The target is an Fe/B12 periplasmic-binding domain-containing protein from Bacillus.

Target sequence: MKSFKENTEMLAKIFGKEDAAKKEIAAVEKDVKALNEKATKSDKKGLVILVNDGQVSAYGPQSRFGIIHDVFGVTPVDPEIKADTHGNKFSFEYILEKNPDYLFVIDRGVVAGGKSSAKQVVENELVSKTNAVKNNNVVYLDANYWYLSAGGLESVSAMVKEVSKGLK

Starting minibinder sequence: QSKKIKIEIGPDKVFFEVNDDGAAANEIADKGYDVDAFPNPKDPDILRVVVFFGFNIDEERLLELKEILKKYE

Structure prediction before any mutation:
Amino acid sequence: MKSFKENTEMLAKIFGKEDAAKKEIAAVEKDVKALNEKATKSDKKGLVILVNDGQVSAYGPQSRFGIIHDVFGVTPVDPEIKADTHGNKFSFEYILEKNPDYLFVIDRGVVAGGKSSAKQVVENELVSKTNAVKNNNVVYLDANYWYLSAGGLESVSAMVKEVSKGLK
Amino acid sequence: QSKKIKIEIGPDKVFFEVNDDGAAANEIADKGYDVDAFPNPKDPDILRVVVFFGFNIDEERLLELKEILKKYE
Repeated sequence: MKSFKENTEMLAKIFGKEDAAKKEIAAVEKDVKALNEKATKSDKKGLVILVNDGQVSAYGPQSRFGIIHDVFGVTPVDPEIKADTHGNKFSFEYILEKNPDYLFVIDRGVVAGGKSSAKQVVENELVSKTNAVKNNNVVYLDANYWYLSAGGLESVSAMVKEVSKGLK
Repeated sequence: QSKKIKIEIGPDKVFFEVNDDGAAANEIADKGYDVDAFPNPKDPDILRVVVFFGFNIDEERLLELKEILKKYE
């Protein structure tokens, strides 16, 4: 697996963004490393979910939101979630069964013009029983960064801050 | 008038907007990329397209994606 720096440099070379990549790598490399060390040493496990009009999909390592596990170092509660091109619809029963210690929530409705429904999902009868919800370890991620890459490569700094703040 | 798509690159995705009735997103999906497309809330004739590739996509796939996007520049 390529490092954060190697992957970012390759992508930047292909799309002609080399100067932006050099600046962003220099700006975030230390914080990415610090987050990885913090997350990797934790015994807590996380699940990343996408919320779309009250429905949920879950994502694991090497998936569309895999950076949380693959770079930032959060241990997945379910490392065997398949990296699918369209994601998998999951049930609230699945979320409770895996019982994550952290729940990372991305709400597609925020950026796609649908209804925001992340709160409705987190307050669901089953989801609310997870360790994540009971212990106030639900991390709402800004879909502008996680779904759209607002600010391009500069979004990495915001993503690192959100995850780092959410790891208590 | 001559309009270029503005490609935003993140560390694990590419984002752009286009007015093409879904042609770009469909072509990208047909090549097996993880893509989502939806109307821009401020201008429904414009589609927001995001191509997710995580940290495990290789250089050949990214070059293929770039070649597809050239058609819409």

All structures and binding effects here are computed predictions that only experiments could confirm.

## Design 1: Positions 9 and 11

With I9->V + P11->K, predicted binding weakens. The shorter valine keeps the first strand's backbone hydrogen bond to target L153 but loses side-chain contact with target K17 and L153. Lysine hydrogen-bonds to target N7, yet loses proline's contact with target I67 and brings a charge near hydrophobic F4 and V156. Either change could be responsible, and the starting sequence remains the template, the best design so far.

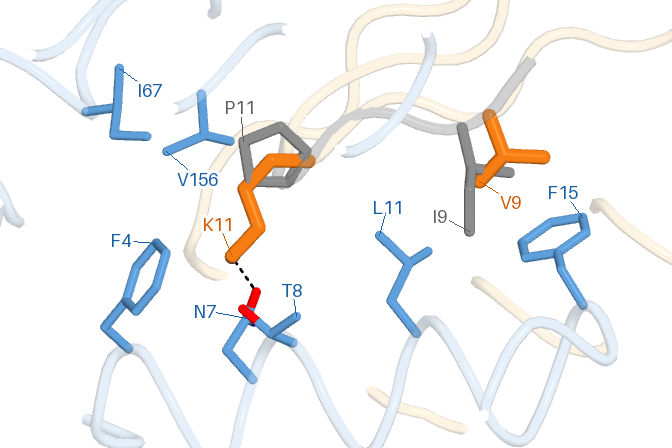
P11->K + I9->V near target F4, N7, L11 and F15, with old side chains gray, new ones orange and target residues blue. These views use one predicted model apiece and draw its polar contacts as dashes; the description keeps to bonds found in a majority of the models.

## Design 2: Positions 7 and 55

The I7->T + F55->M variant has stronger predicted binding than the template. Binder position 7 goes from grazing target F15 and K17 to making no steady contact. In the loop at 55, methionine gives up phenylalanine's contact with target F4 but stays against N7, I67 and V71. A flexible hydrophobic chain may fit there more easily than a rigid ring, though neither change is tested alone. Both enter the template.

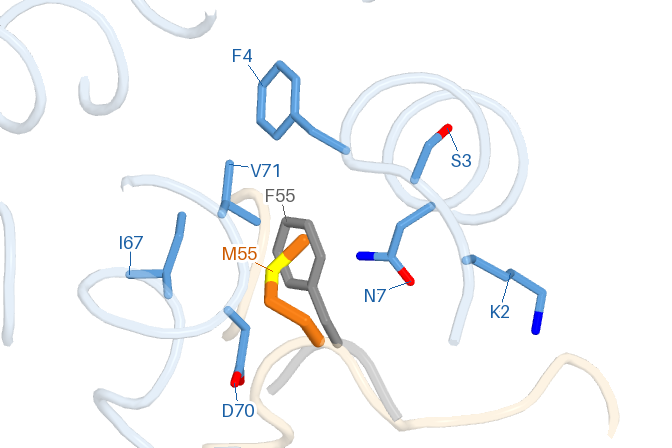
F55->M beside target F4, N7, I67 and V71.

## Design 3: Positions 50 and 62

With V50->W + L62->T in place, the binder is predicted to underperform the template. Tryptophan adds a hydrogen bond to the backbone of target Y147 and reaches L148. On the binder's second helix, however, the small, polar threonine loses leucine's contact with target M10 and L11. Binder I9 also loses its backbone bond to target L153. These losses plausibly outweigh the gains, and the template stays.

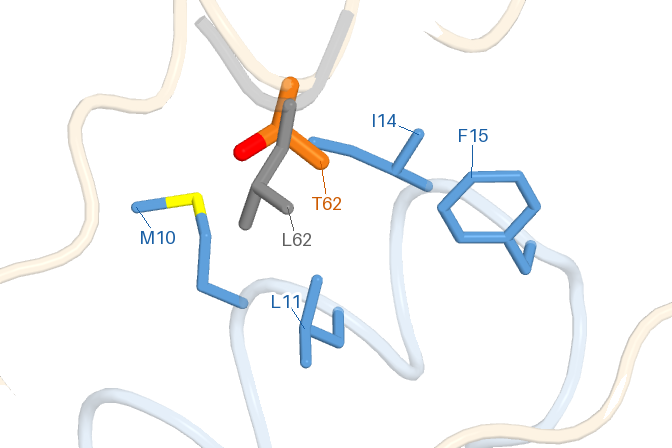
L62->T among target M10, L11, I14 and F15.

## Design 4: Positions 48 and 53

The binder bearing R48->M + F53->L is expected to engage the target about as tightly as the template does. Methionine cannot make arginine's hydrogen bond to the backbone of target V111, which suggests that bond is dispensable. Leucine takes over phenylalanine's hydrophobic contact with target L11. Neither change is kept.

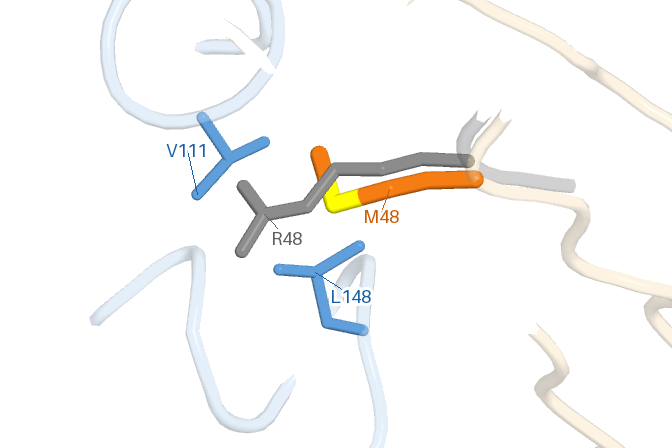
R48->M near target V111 and L148.

## Design 5: Positions 13, 15 and 48

With K13->Q + F15->V + R48->F, predicted binding holds steady. Glutamine retains lysine's hydrogen bond to target S149 and bonds to the backbone of Y147 instead of W146. Valine still touches target L148, and the new phenylalanine joins it, giving up the bond to V111. These trades appear to balance, leaving the template unchanged.

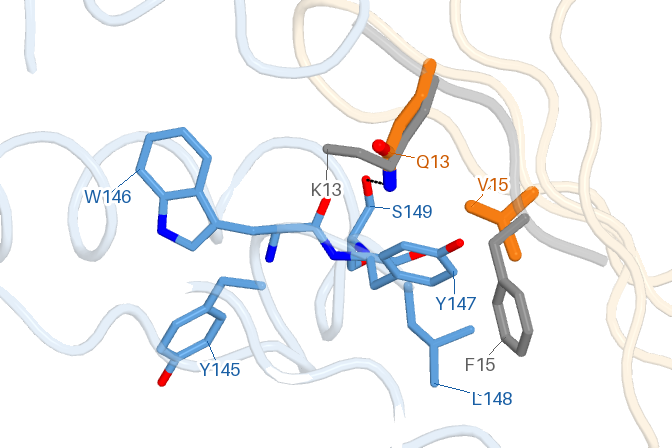
K13->Q + F15->V along target Y145 to S149.

## Design 6: Positions 11 and 62

For P11->Y + L62->P, computed binding is on par with the template's. Tyrosine trades target V156 for F4, I67 and M159 while preserving the backbone bond to N7. Proline often disrupts helices, but here it retains leucine's contacts with target M10, L11 and I14. Keeping both hydrophobic patches covered may explain the tie. Neither change carries forward.

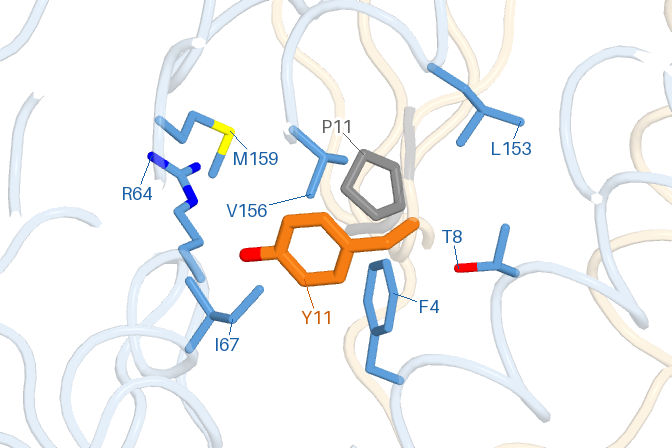
P11->Y near target F4, I67, V156 and M159.

## Design 7: Positions 14, 33 and 56

With V14->L + Y33->F + N56->Q in place, the binder matches the template in the predictions. All are conservative swaps. Leucine meets target F15 as valine did, binder position 33 still has no steady partner, and glutamine adds target M1 to the existing contact with Q62. The template stands.

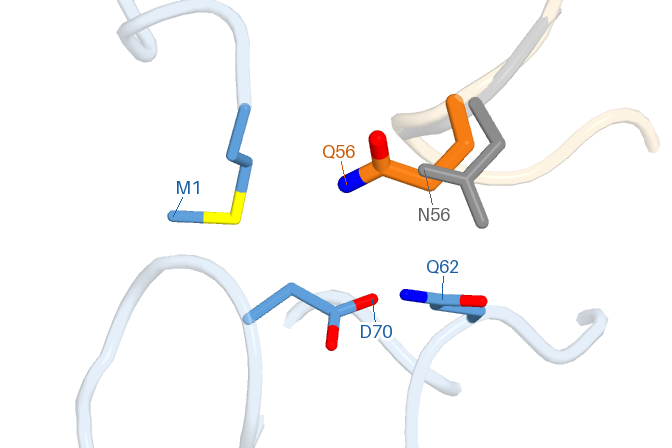
N56->Q beside target M1, Q62 and D70.

## Design 8: Positions 36, 50 and 69

The binder bearing D36->N + V50->T + L69->D is modelled to hold the target about as tightly as the template does. Neutral asparagine gives up the salt bridge to target R108 and bonds to the backbone of Y147. Threonine loses valine's contact with Y147, while aspartate moves closer to target F15 than leucine was. The contacts do not explain why the losses cost so little. The changes are dropped.

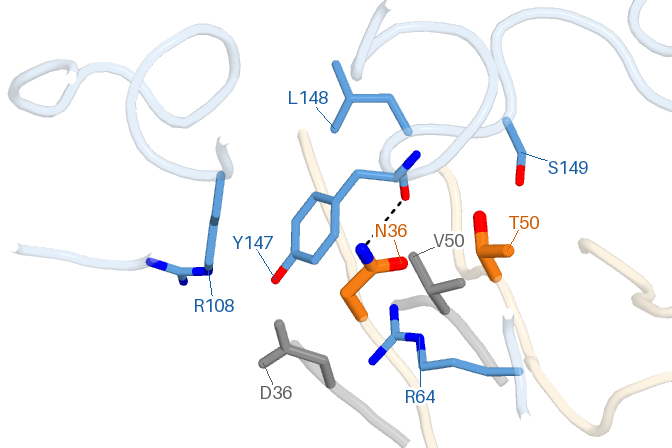
D36->N + V50->T near target R64, R108 and Y147.

## Design 9: Positions 15, 37 and 48

With F15->T + A37->G + R48->Q, predicted binding stays level. Threonine preserves the contact with target L148, so a ring seems unnecessary at binder position 15. Glutamine leaves target V111 for L148, and glycine, like alanine, only brushes target R108. The template is retained.

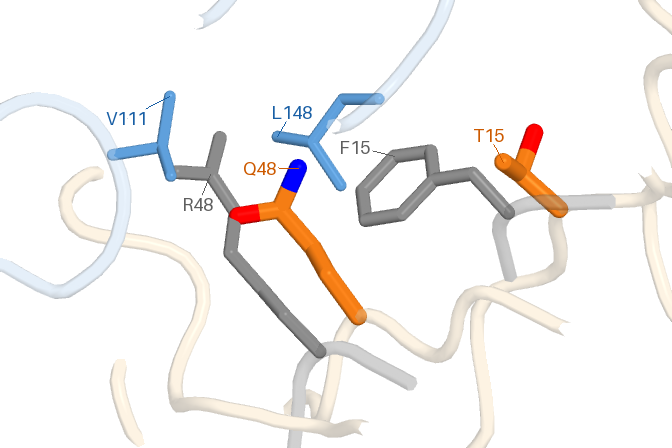
F15->T + R48->Q near target V111 and L148.

## Design 10: Positions 9, 55 and 59

The I9->L + M55->E + E59->F variant has weaker computed binding than the template. Leucine keeps the backbone bond to target L153 but trades side-chain contact with L11 for L153. Glutamate loses methionine's contacts with target N7, I67 and V71 and lands near the like-charged D70. Phenylalanine touches target M10 and I14, as its predecessor did. Charge repulsion and lost hydrophobic contact at 55 are plausible causes, though position 9 may contribute. Nothing carries forward.

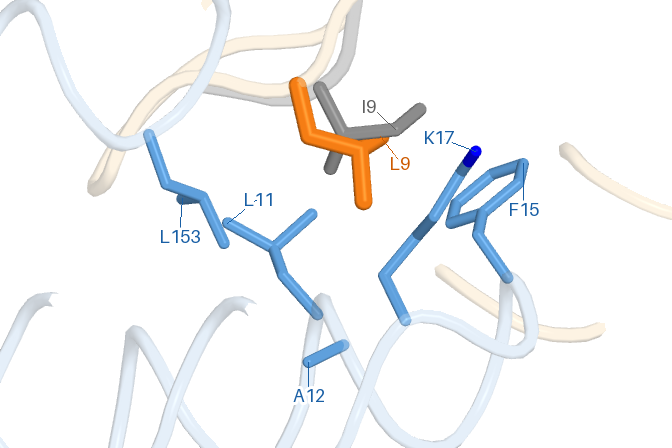
I9->L among target L11, F15, K17 and L153.

## Design 11: Positions 8 and 53

With E8->Q + F53->S in place, the binder is predicted to match the template. Glutamine loses the hydrogen bond to the backbone of target G152, and little serine hardly reaches target L11. Neither original contact appears essential, and the template is unchanged.

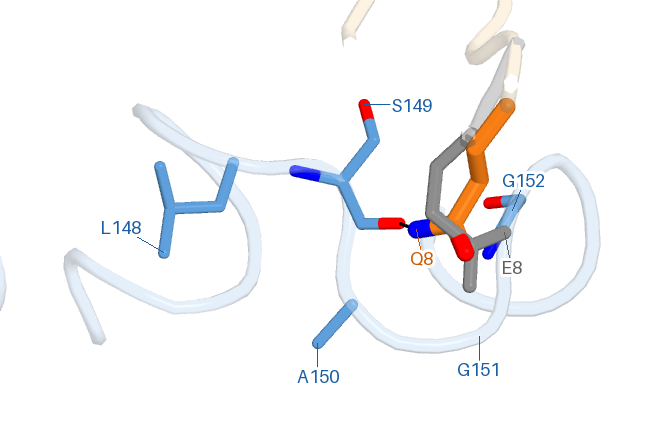
E8->Q beside target L148 to G152.

## Design 12: Positions 13 and 56

The binder bearing K13->I + N56->E is expected to bind about as tightly as the template. Isoleucine forfeits lysine's hydrogen bonds to target W146 and S149, resting against A150 and G151 instead. Glutamate loses contact with target Q62. Meanwhile, binder D36 replaces binder D34 as the salt-bridge partner of target R64. This polar network seems able to rearrange at little cost. Neither change is adopted.

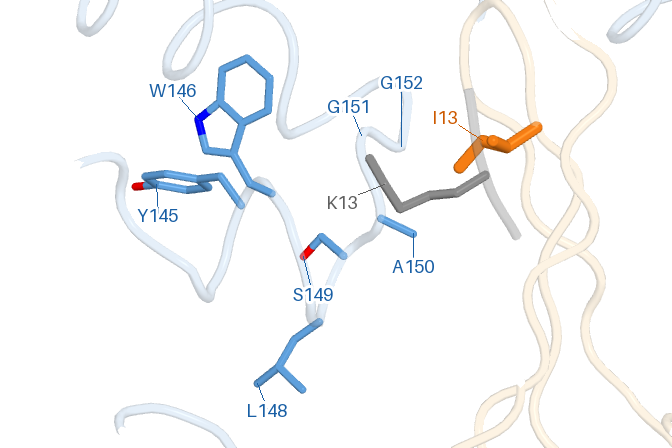
K13->I near target W146, S149, A150 and G151.

## Design 13: Positions 38, 59 and 63

With F38->W + E59->Y + L63->V, modelled binding holds steady. Tryptophan stays against target A112 and Y147, reaches L148 and bonds to the backbone of V111, while binder R48 loses its own bond there. Tyrosine preserves contact with target M10 and I14, and valine with I14. Much the same surface seems to be covered, and the template stays.

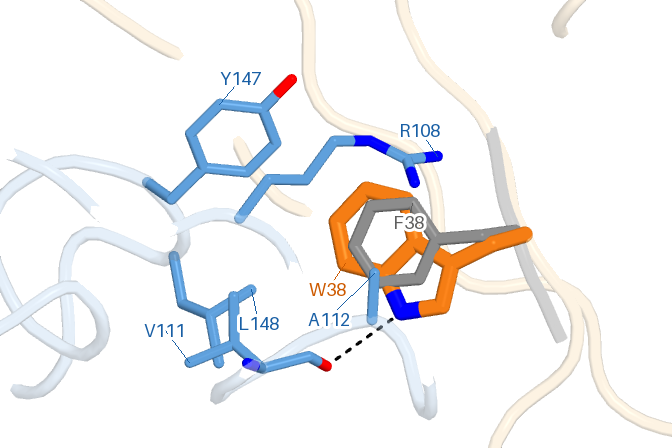
F38->W among target V111, A112, Y147 and L148.

## Design 14: Positions 8, 13 and 58

For E8->T + K13->Q + D58->K, predicted binding is comparable to the template's. Threonine exchanges the bond to target G152 for contact with S149. Glutamine again bonds to target S149 and the backbone of Y147. Binder position 58 hardly meets the target, which may be why reversing its charge is tolerated. None is kept.

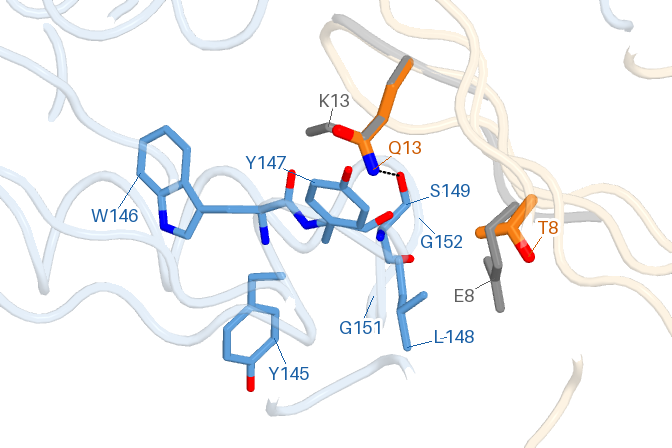
K13->Q + E8->T near target Y147, S149 and G152.

## Design 15: Positions 3, 13 and 57

With K3->R + K13->Q + I57->V in place, the binder is predicted to outperform the template. Binder position 3 makes no steady contact either way, and glutamine keeps only the bond to target S149. Where isoleucine merely skimmed the target, valine settles against K2, N7, M10 and L11, with a backbone hydrogen bond to N7. Binder E8 gains a salt bridge to target K17, while the bridges from binder D34 to target R64 and binder D36 to target R108 disappear.

Since K13->Q also appeared in designs that tied, a closer-fitting loop at 57 is the likeliest explanation, though no design isolates it. All three changes carry forward.

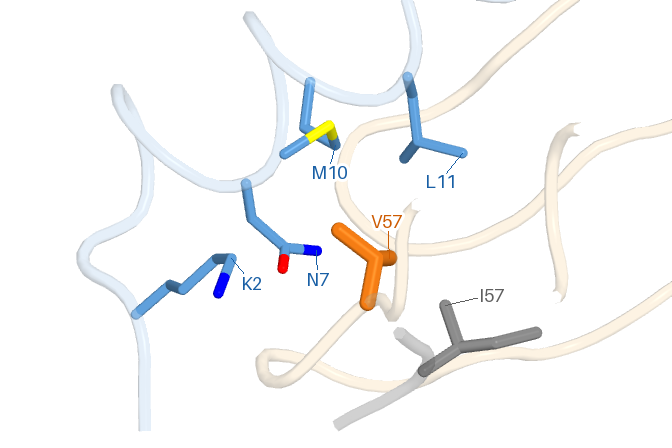
I57->V beside target K2, N7, M10 and L11.

## What the target wants

Design 15 is the best overall, with a confidently modelled interface and stronger predicted binding than the start. It carries K3->R + I7->T + K13->Q + F55->M + I57->V.

Final sequence: QSRKIKTEIGPDQVFFEVNDDGAAANEIADKGYDVDAFPNPKDPDILRVVVFFGMNVDEERLLELKEILKKYE

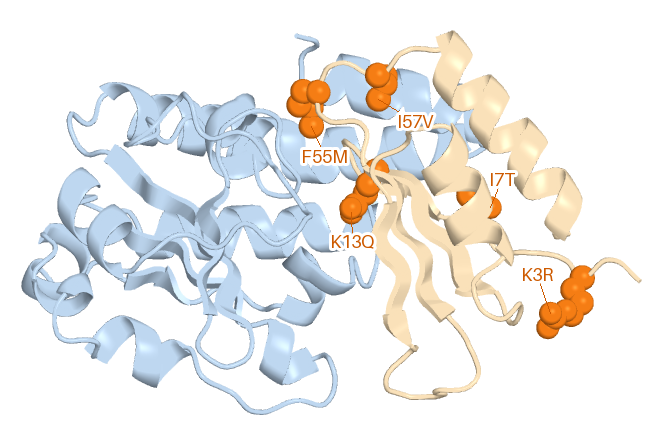
The final complex, with the target pale blue, the binder pale orange and side chains that differ from the start as orange spheres.

The predictions favor close, mostly hydrophobic coverage of the target's N-terminal helix and its neighbors. Binder I9 lies against target L11 and F15 while pairing its backbone with L153. Proline at binder position 11, or the tolerated tyrosine, covers target F4 and I67. Flexible M55 and compact V57 bring the binder's loop around target N7, and binder L62, L63 and K66 enclose target I14.

The binder's sheet is more forgiving where it faces target Y147 to S149. Positions 13, 15 and 48 accept both polar and hydrophobic residues, and 38 takes either aromatic tried. Individual salt bridges and side-chain hydrogen bonds there seem replaceable.

The predictions argue against replacing binder I9, placing lysine at 11, putting an acid at 55 near target D70, or combining a bulky 50 with a small, polar 62. These changes were tested only in combination, so each caution is an inference.